# Mutating a nanobody against an Odoribacteraceae peptidase-domain protein

The starting design is a nanobody that sets its CDR2 and CDR3 loops against a Peptidase S24/S26A/S26B/S26C domain-containing protein from Odoribacteraceae. The structures and binding effects here are computed predictions, not measurements.

Target (possibly one domain of the protein): MKTVSNLLLEEAIAVLQEGKNVSLYIRGNSMFPFLRDGKDILELCPPGDRALGRGDVVLFRYGGKLLLHRIIALRGEYFIMQGDGCWQNKEKAVRSDIFAILFAVRYPDGRIRHCQSFTWRFYSALWFHLRFIRRYVLAVLRRI

Starting design: EVQLVESGGGLVQAGGSLRLSCVASGIISNLKDMAWYRQPPGNERDWVATIFYDNTFYADSVKGRFTVSRDNAKNTLYLQMNSLEPEDTATYYCWDVDKEIWGQGTLVTVSS

Modelled complex:
């Protein structure tokens, strides 16, 4: 796990820094319920000159680890991130620590969801506003 | 009001090529995040390709054969379709990713 996963992620960053897109399977449940471990395919692209804002899902480095979490706030030159499946922990990073934006999610049945669509942005905003009850909502969603 | 109008569809033999156009009218403006979908007869719409700023993405079934591009001066999105197969027969739609607006569609029929 460690050697294969770390190598693949660092190779993905190198490809992204060359301006190219990367497709990855998600690992972990920090973005549940929007992204499911081992099932969903992440379509990542370099952010380029695109303005990053609240609701965007980004690949970034934090504490020596690579994480894929949602931007929930901007504070000066810092971006504040939190996983959708998390209700406590937050991360802080500068623009140079952000390597990619999630553009789309492909599902096992072949459907695709574009992360810039109104529907995606609407449910992302709703999830943000439900953050105060998130642990209870997640407990329910995980049982069904 | 914003409208998307596709054109360029028609009947073509397998192995042939077609170029589809999608012209945006009104204040749709930037054509930054646009996609092509297709609906085969009797089936649901399937994703074909997306252009996202300077990045392009393709469904596996069309990768290497289809190319999406745009001309912002003409407010037009293109889909160049090469090496067409009968399985490519469908009504092709352009779609504004941000506004979730569909065009009216243009029929492509690929004969064997």
């Amino acid at each position: 796990m460690k050697t294969v996963s770390n190598l693949l992620l660092e190779e993905a960053i190198a490809v992204l820094q060359e301006g190219k897109n990367v497709s990855l399977y998600i690992r972990g449940n920090s973005m549940f319920p929007f992204l499911r471990d081992g099932k969903d395919i992440l379509e990542l692209c370099p952010p380029g000159d695109r303005a990053l804002g609240r609701g965007d899902v980004v690949l970034f480095r934090y504490g020596g680890k690579l994480l894929l979490h949602r931007i929930i706030a901007l504070r000066g030159e810092y971006f504040i991130m939190q996983g959708d499946g998390c209700w406590q922990n937050k991360e802080k990073a500068v623009r140079s620590d952000i390597f990619a934006i999630l553009f789309a999610v492909r599902y096992p049945d072949g459907r695709i969801r574009h992360c810039q669509s109104f529907t995606w942005r609407f449910y992302s905003a709703l999830w943000f506003h439900l953050r105060f009850i998130r642990r209870y909502v997640l407990a329910v969603l995980r049982r069904i | 009001e914003v409208q998307l109008v596709e054109s360029g569809g028609g009947l073509v033999q397998a192995g042939g090529s077609l170029r589809l156009s999608c012209v945006a009218s009104g204040i749709i403006s930037n054509l930054k995040d646009m996609a092509w979908y297709r609906q085969p007869p009797g089936n649901e719409r399937d994703w074909v390709a997306t252009i996202f700023y300077d990045n392009t993405f393709y469904a596996d079934s069309v990768k290497g054969r289809f190319t999406v591009s745009r001309d912002n001066a003409k407010n037009t999105l293109y889909l160049q379709m090469n090496s067409l197969e009968p399985e490519d027969t469908a009504t092709y739609y352009c779609w504004d990713v941000d506004k979730e607006i569909w065009g009216q569609g243009t029929l492509v029929t690929v004969s064997s």

Numbering runs sequentially along each chain, not by an antibody scheme. In CDR2, F52 and F57 flank the target's F103, Y53 leans on the target's R50, and T50 hydrogen-bonds to the target's H114. CDR3 follows the target from H114 to R121, while D33 in CDR1 forms a salt bridge with the target's R50.

## CDR2 and the surface around the target's F103

What is the impact of F52Q on binding?

Result: Predicted binding strength decreases. The binder's F52 lies against the target's C45, R50, F103 and Q116, but the glutamine variant cannot be placed reliably. A flexible, polar side chain is probably a poor substitute for a ring on this partly hydrophobic patch.

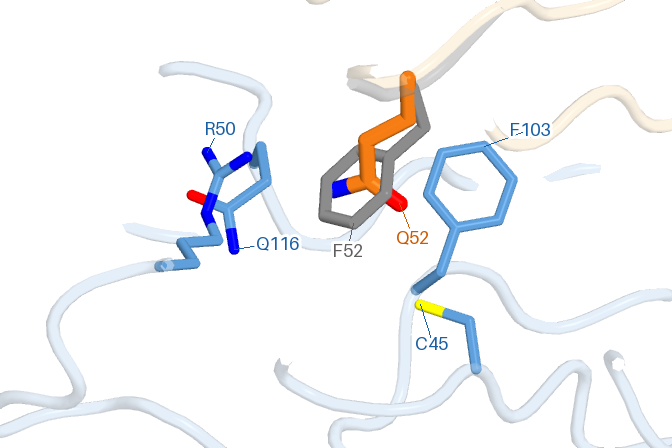
F52Q overlaid on the earlier pose near the target's C45, R50, F103 and Q116, with the old side chain gray, the new one orange and target residues blue. In every panel, a dashed line is a polar contact in that particular model; the discussion ignores those that don't recur across predictions.

Does F57Y with D98E improve binding?

Result: No, a predicted regression. In the current lead, F57 touches the target's N21 and F103, while D98 pairs with the target's R121. The variant's position is uncertain, and neither mutation can be singled out.

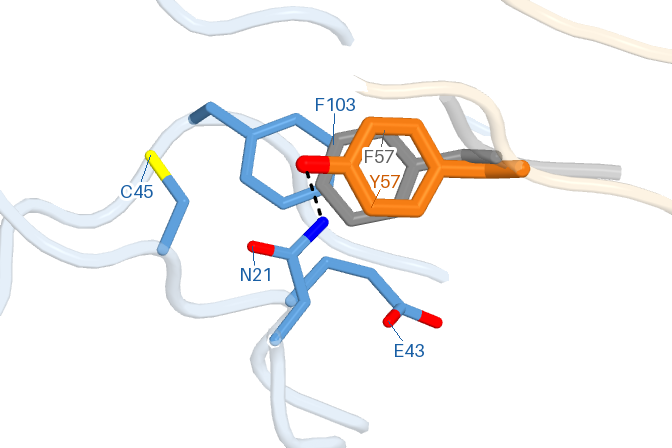
F57Y beside the target's N21, E43, C45 and F103.

Is the T50V, Y53W variant predicted to be the better binder?

Result: No, predicted worse. Valine lacks the hydroxyl that lets T50 hydrogen-bond to the target's H114, and tryptophan adds bulk beside the target's R50. Either could matter, but there is no dependable structure to consult.

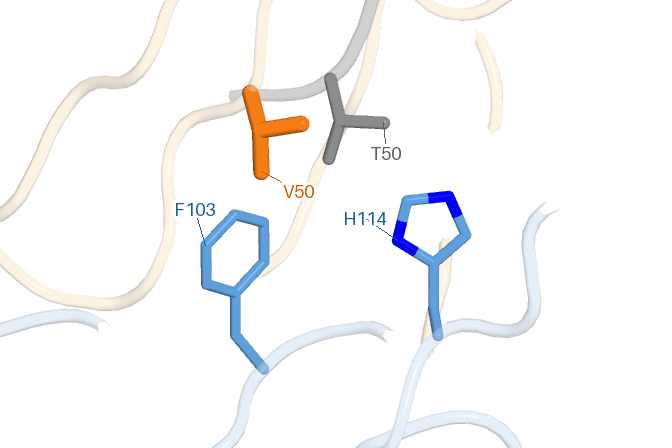
T50V with the target's F103 and H114.

What are Y53L and F57L likely to do to binding?

Result: Likely enhance it, so the pair becomes the current lead. The binder's L57 stays on the target's F103 and trades N21 for E43. Meanwhile, L53 only grazes the target's R50, and T50 loses touch with the target's F103. Leucine may fit position 57 more comfortably, though the contacts don't clearly explain the gain.

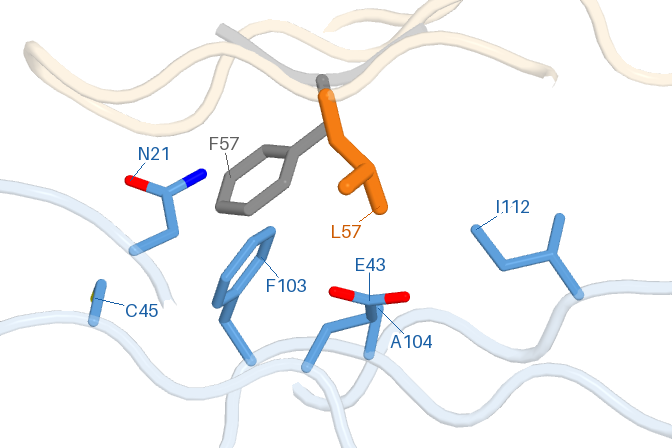
F57L among the target's N21, E43, C45, F103, A104 and I112.

## CDR1 and its neighbouring loops

How do A35Q and D98W affect binding strength?

Result: Predicted strength falls sharply. The binder's small A35 just reaches the target's H114, so glutamine may crowd it. Tryptophan also removes the charge that pairs D98 with the target's R121. No reliable arrangement emerges to test either idea.

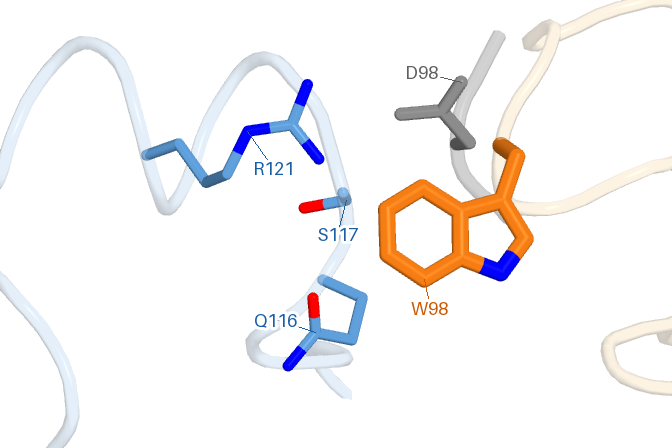
D98W near the target's Q116, S117 and R121.

Do A35R, T56I and D98G together represent an improvement?

Result: No, a large predicted regression, again with uncertain placement. Position 35 grows beside the target's H114. The other mutations alter residues whose backbones hydrogen-bond to the target, T56 to N21 and D98 to F118. Glycine could loosen CDR3, but the three effects are inseparable.

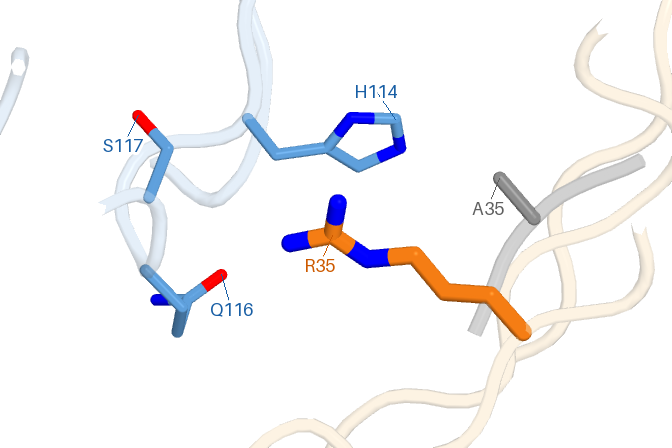
A35R near the target's H114, Q116 and S117.

Is the D33N, F52N variant predicted to bind better?

Result: No, predicted worse. The binder's position 33 brushes the target's Q116 before and after. Its N52 keeps the target's F103 but loses C45, R50 and Q116, and D98's salt bridge disappears. As with F52Q, losing the ring is a plausible cause.

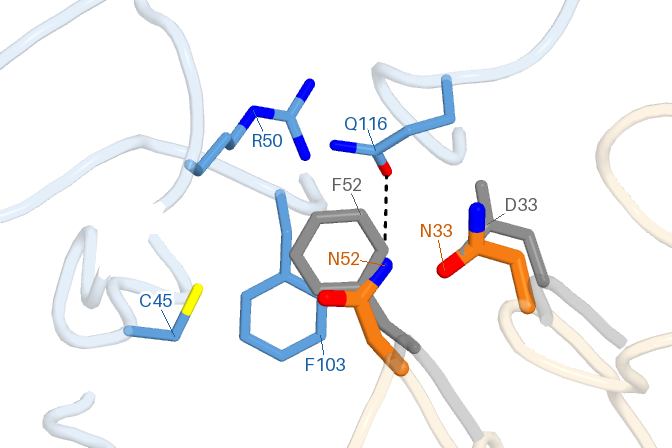
F52N and D33N with the target's C45, R50, F103 and Q116.

What are T56V and L57Y likely to do?

Result: Likely diminish binding greatly. The current lead's T56 bonds to the target's N21, and L57 rests against the target's E43 and F103, but the variant has no trustworthy pose. Both designs with Y57 lose, suggesting that its hydroxyl fits badly, although neither tests it alone.

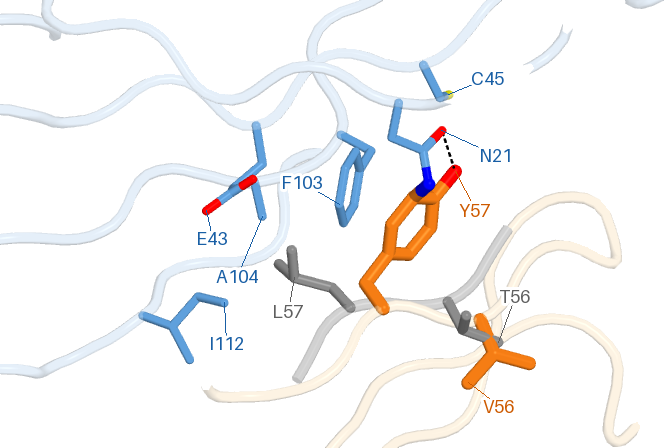
L57Y and T56V near the target's N21, E43, C45, F103, A104 and I112.

## CDR3 and the approach to the target's F118

What is the impact of D98E alone?

Result: Predicted binding strength increases, making this the current lead. The binder's E98 keeps the backbone hydrogen bond to the target's F118, gives up the R121 salt bridge and gains contact with Q116. The extra methylene may help it lie along the surface. This also casts suspicion on F57Y in the earlier pairing, albeit in a different background.

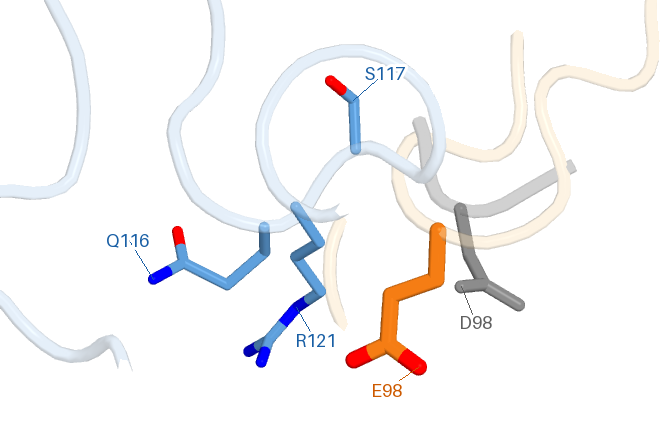
D98E beside the target's Q116, S117 and R121.

Does combining L53F, T56V and E100Q improve binding?

Result: No, a predicted regression. The binder's F53 still contacts the target's R50, but V56 loses the backbone bond to the target's N21. Its Q100 keeps hydrogen bonds to the backbone of the target's F118 and T119 while losing the additional bond to T119. Those polar losses may account for the decline.

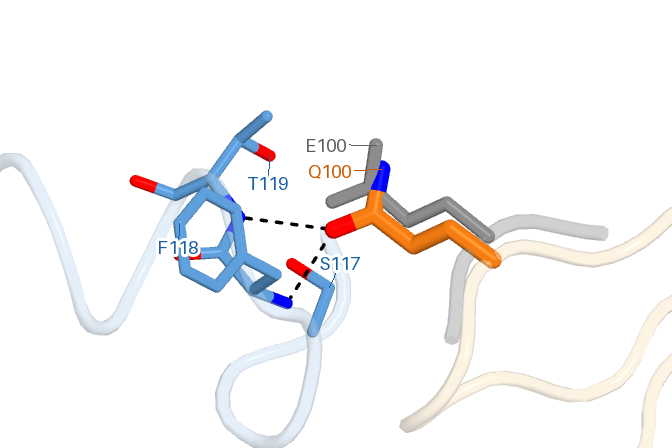
E100Q with the target's S117, F118 and T119.

## CDR2 and the target's flanking residues

Is the F52Y, L53Y variant predicted to be the better binder?

Result: Yes, predicted better, and it becomes the current lead. The binder's Y52 retains the target's C45, F103 and Q116, while the restored Y53 meets the target's R50, as leucine does in the preceding lead. Elsewhere, N55 leaves the target's N21 and V97 leaves the target's Q116. Rings can stack well against arginine, but these contacts offer no clear explanation.

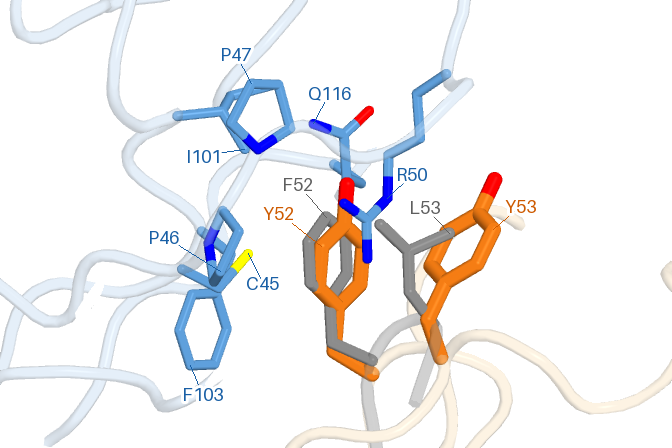
F52Y and L53Y near the target's C45, P46, P47, R50, I101, F103 and Q116.

What is T50N likely to do to binding?

Result: Likely diminish it. Asparagine still touches the target's H114 but loses threonine's hydrogen bond. The binder's Y37 bonds to that histidine instead, apparently without compensating. Together with the valine variant, this suggests that threonine's short hydroxyl-bearing side chain suits the spot.

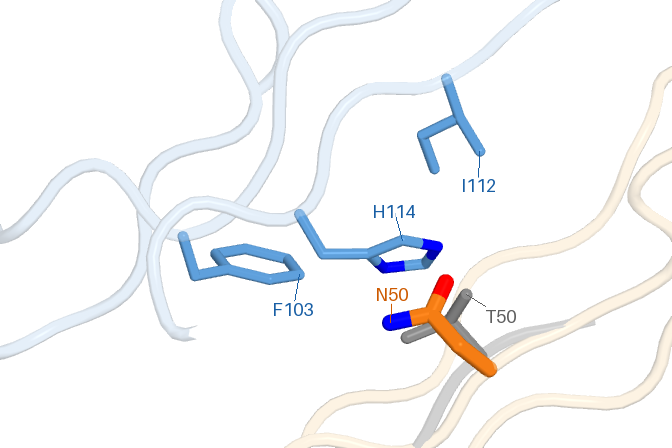
T50N near the target's F103, I112 and H114.

How do I28N, D33N and N55Y change binding strength?

Result: Predicted strength increases, and all three enter the current lead. The binder's position 28 has no consistent target contact either way, and position 33 eases away from the target's Q116. Where N55 touches only the target's C45, Y55 spreads across K20, N21, C45 and P46 and hydrogen-bonds to G19's backbone. That reach makes tyrosine the likeliest contributor, though it is not isolated.

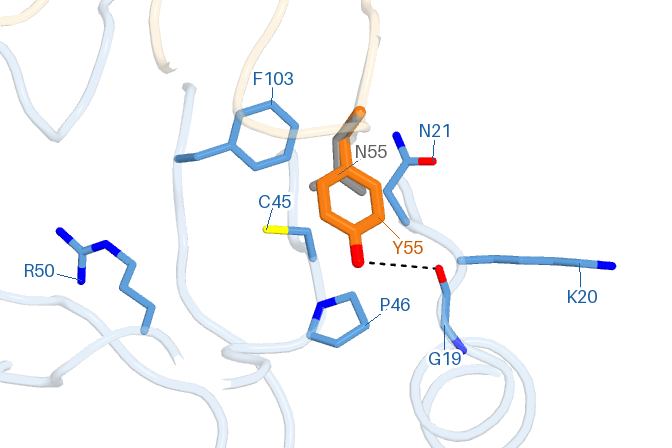
N55Y among the target's G19, K20, N21, C45, P46, R50 and F103.

Do Y55R and L57K represent an improvement?

Result: No, a large predicted regression, with no convincing placement. Two flexible, positive side chains replace the binder's ring near the target's K20 and its leucine on the target's F103. Charge repulsion and lost hydrophobic contact could both contribute, even with the target's acidic E43 nearby.

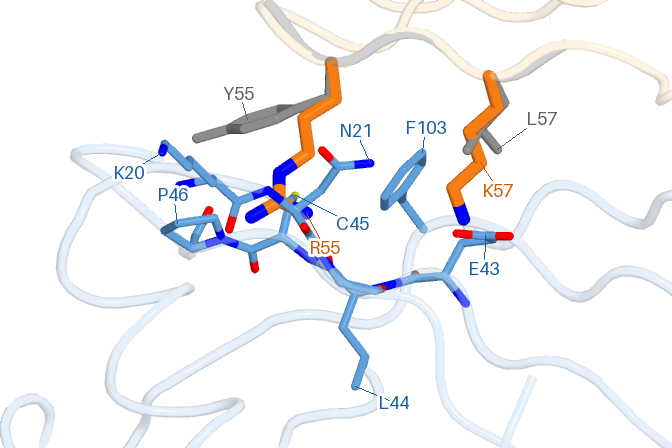
Y55R and L57K overlaid on the earlier pose near the target's K20, N21, V22, E43, L44, C45, P46 and F103.

Is the Y52F, E100D variant predicted to bind better?

Result: No, predicted comparable, so the current lead stays. The binder's F52 keeps the target's C45 and F103 and swaps Q116 for R50. The shorter D100 loses all of glutamate's steady contacts. New contacts from the binder's Y37 and W95, to the target's H114 and S117 respectively, may offset this.

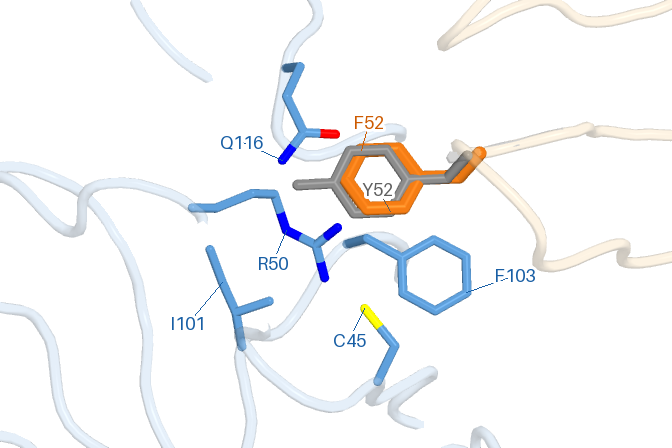
Y52F beside the target's C45, R50, I101, F103 and Q116.

## The whole interface

The best design carries I28N, D33N, F52Y, N55Y, F57L and D98E, with position 53 back at tyrosine. It is predicted to bind far better than the start, with moderate confidence in the modelled interface.

Final design: EVQLVESGGGLVQAGGSLRLSCVASGINSNLKNMAWYRQPPGNERDWVATIYYDYTLYADSVKGRFTVSRDNAKNTLYLQMNSLEPEDTATYYCWDVEKEIWGQGTLVTVSS

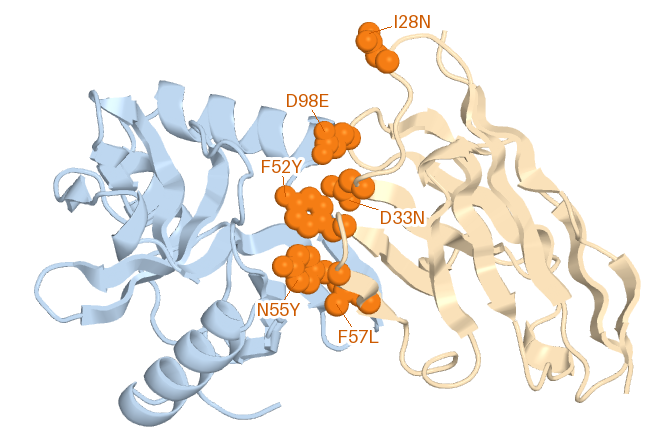
The final complex, with the target pale blue, the binder pale orange and side chains that differ from the start as orange spheres.

The predictions favor a binder that covers the target's C45 and F103 with a ring at position 52 and leucine at 57. They favor tyrosine at 53 against the target's R50, tyrosine at 55 reaching the target's G19 loop, and threonine at 50 bonding to the target's H114. In CDR3, they favor glutamate at 98 beside the target's Q116. The binder's E100 bonds to the target's F118 and T119, though it may be replaceable. Its W47, W95 and V97 also line the interface but are untested.

The predictions disfavor glutamine at binder position 52 and asparagine at 50. On evidence from combined mutations only, they also argue against asparagine at 52, large residues at 35, hydrophobic replacements for T56, tyrosine at 57, and positive charges at 55 and 57.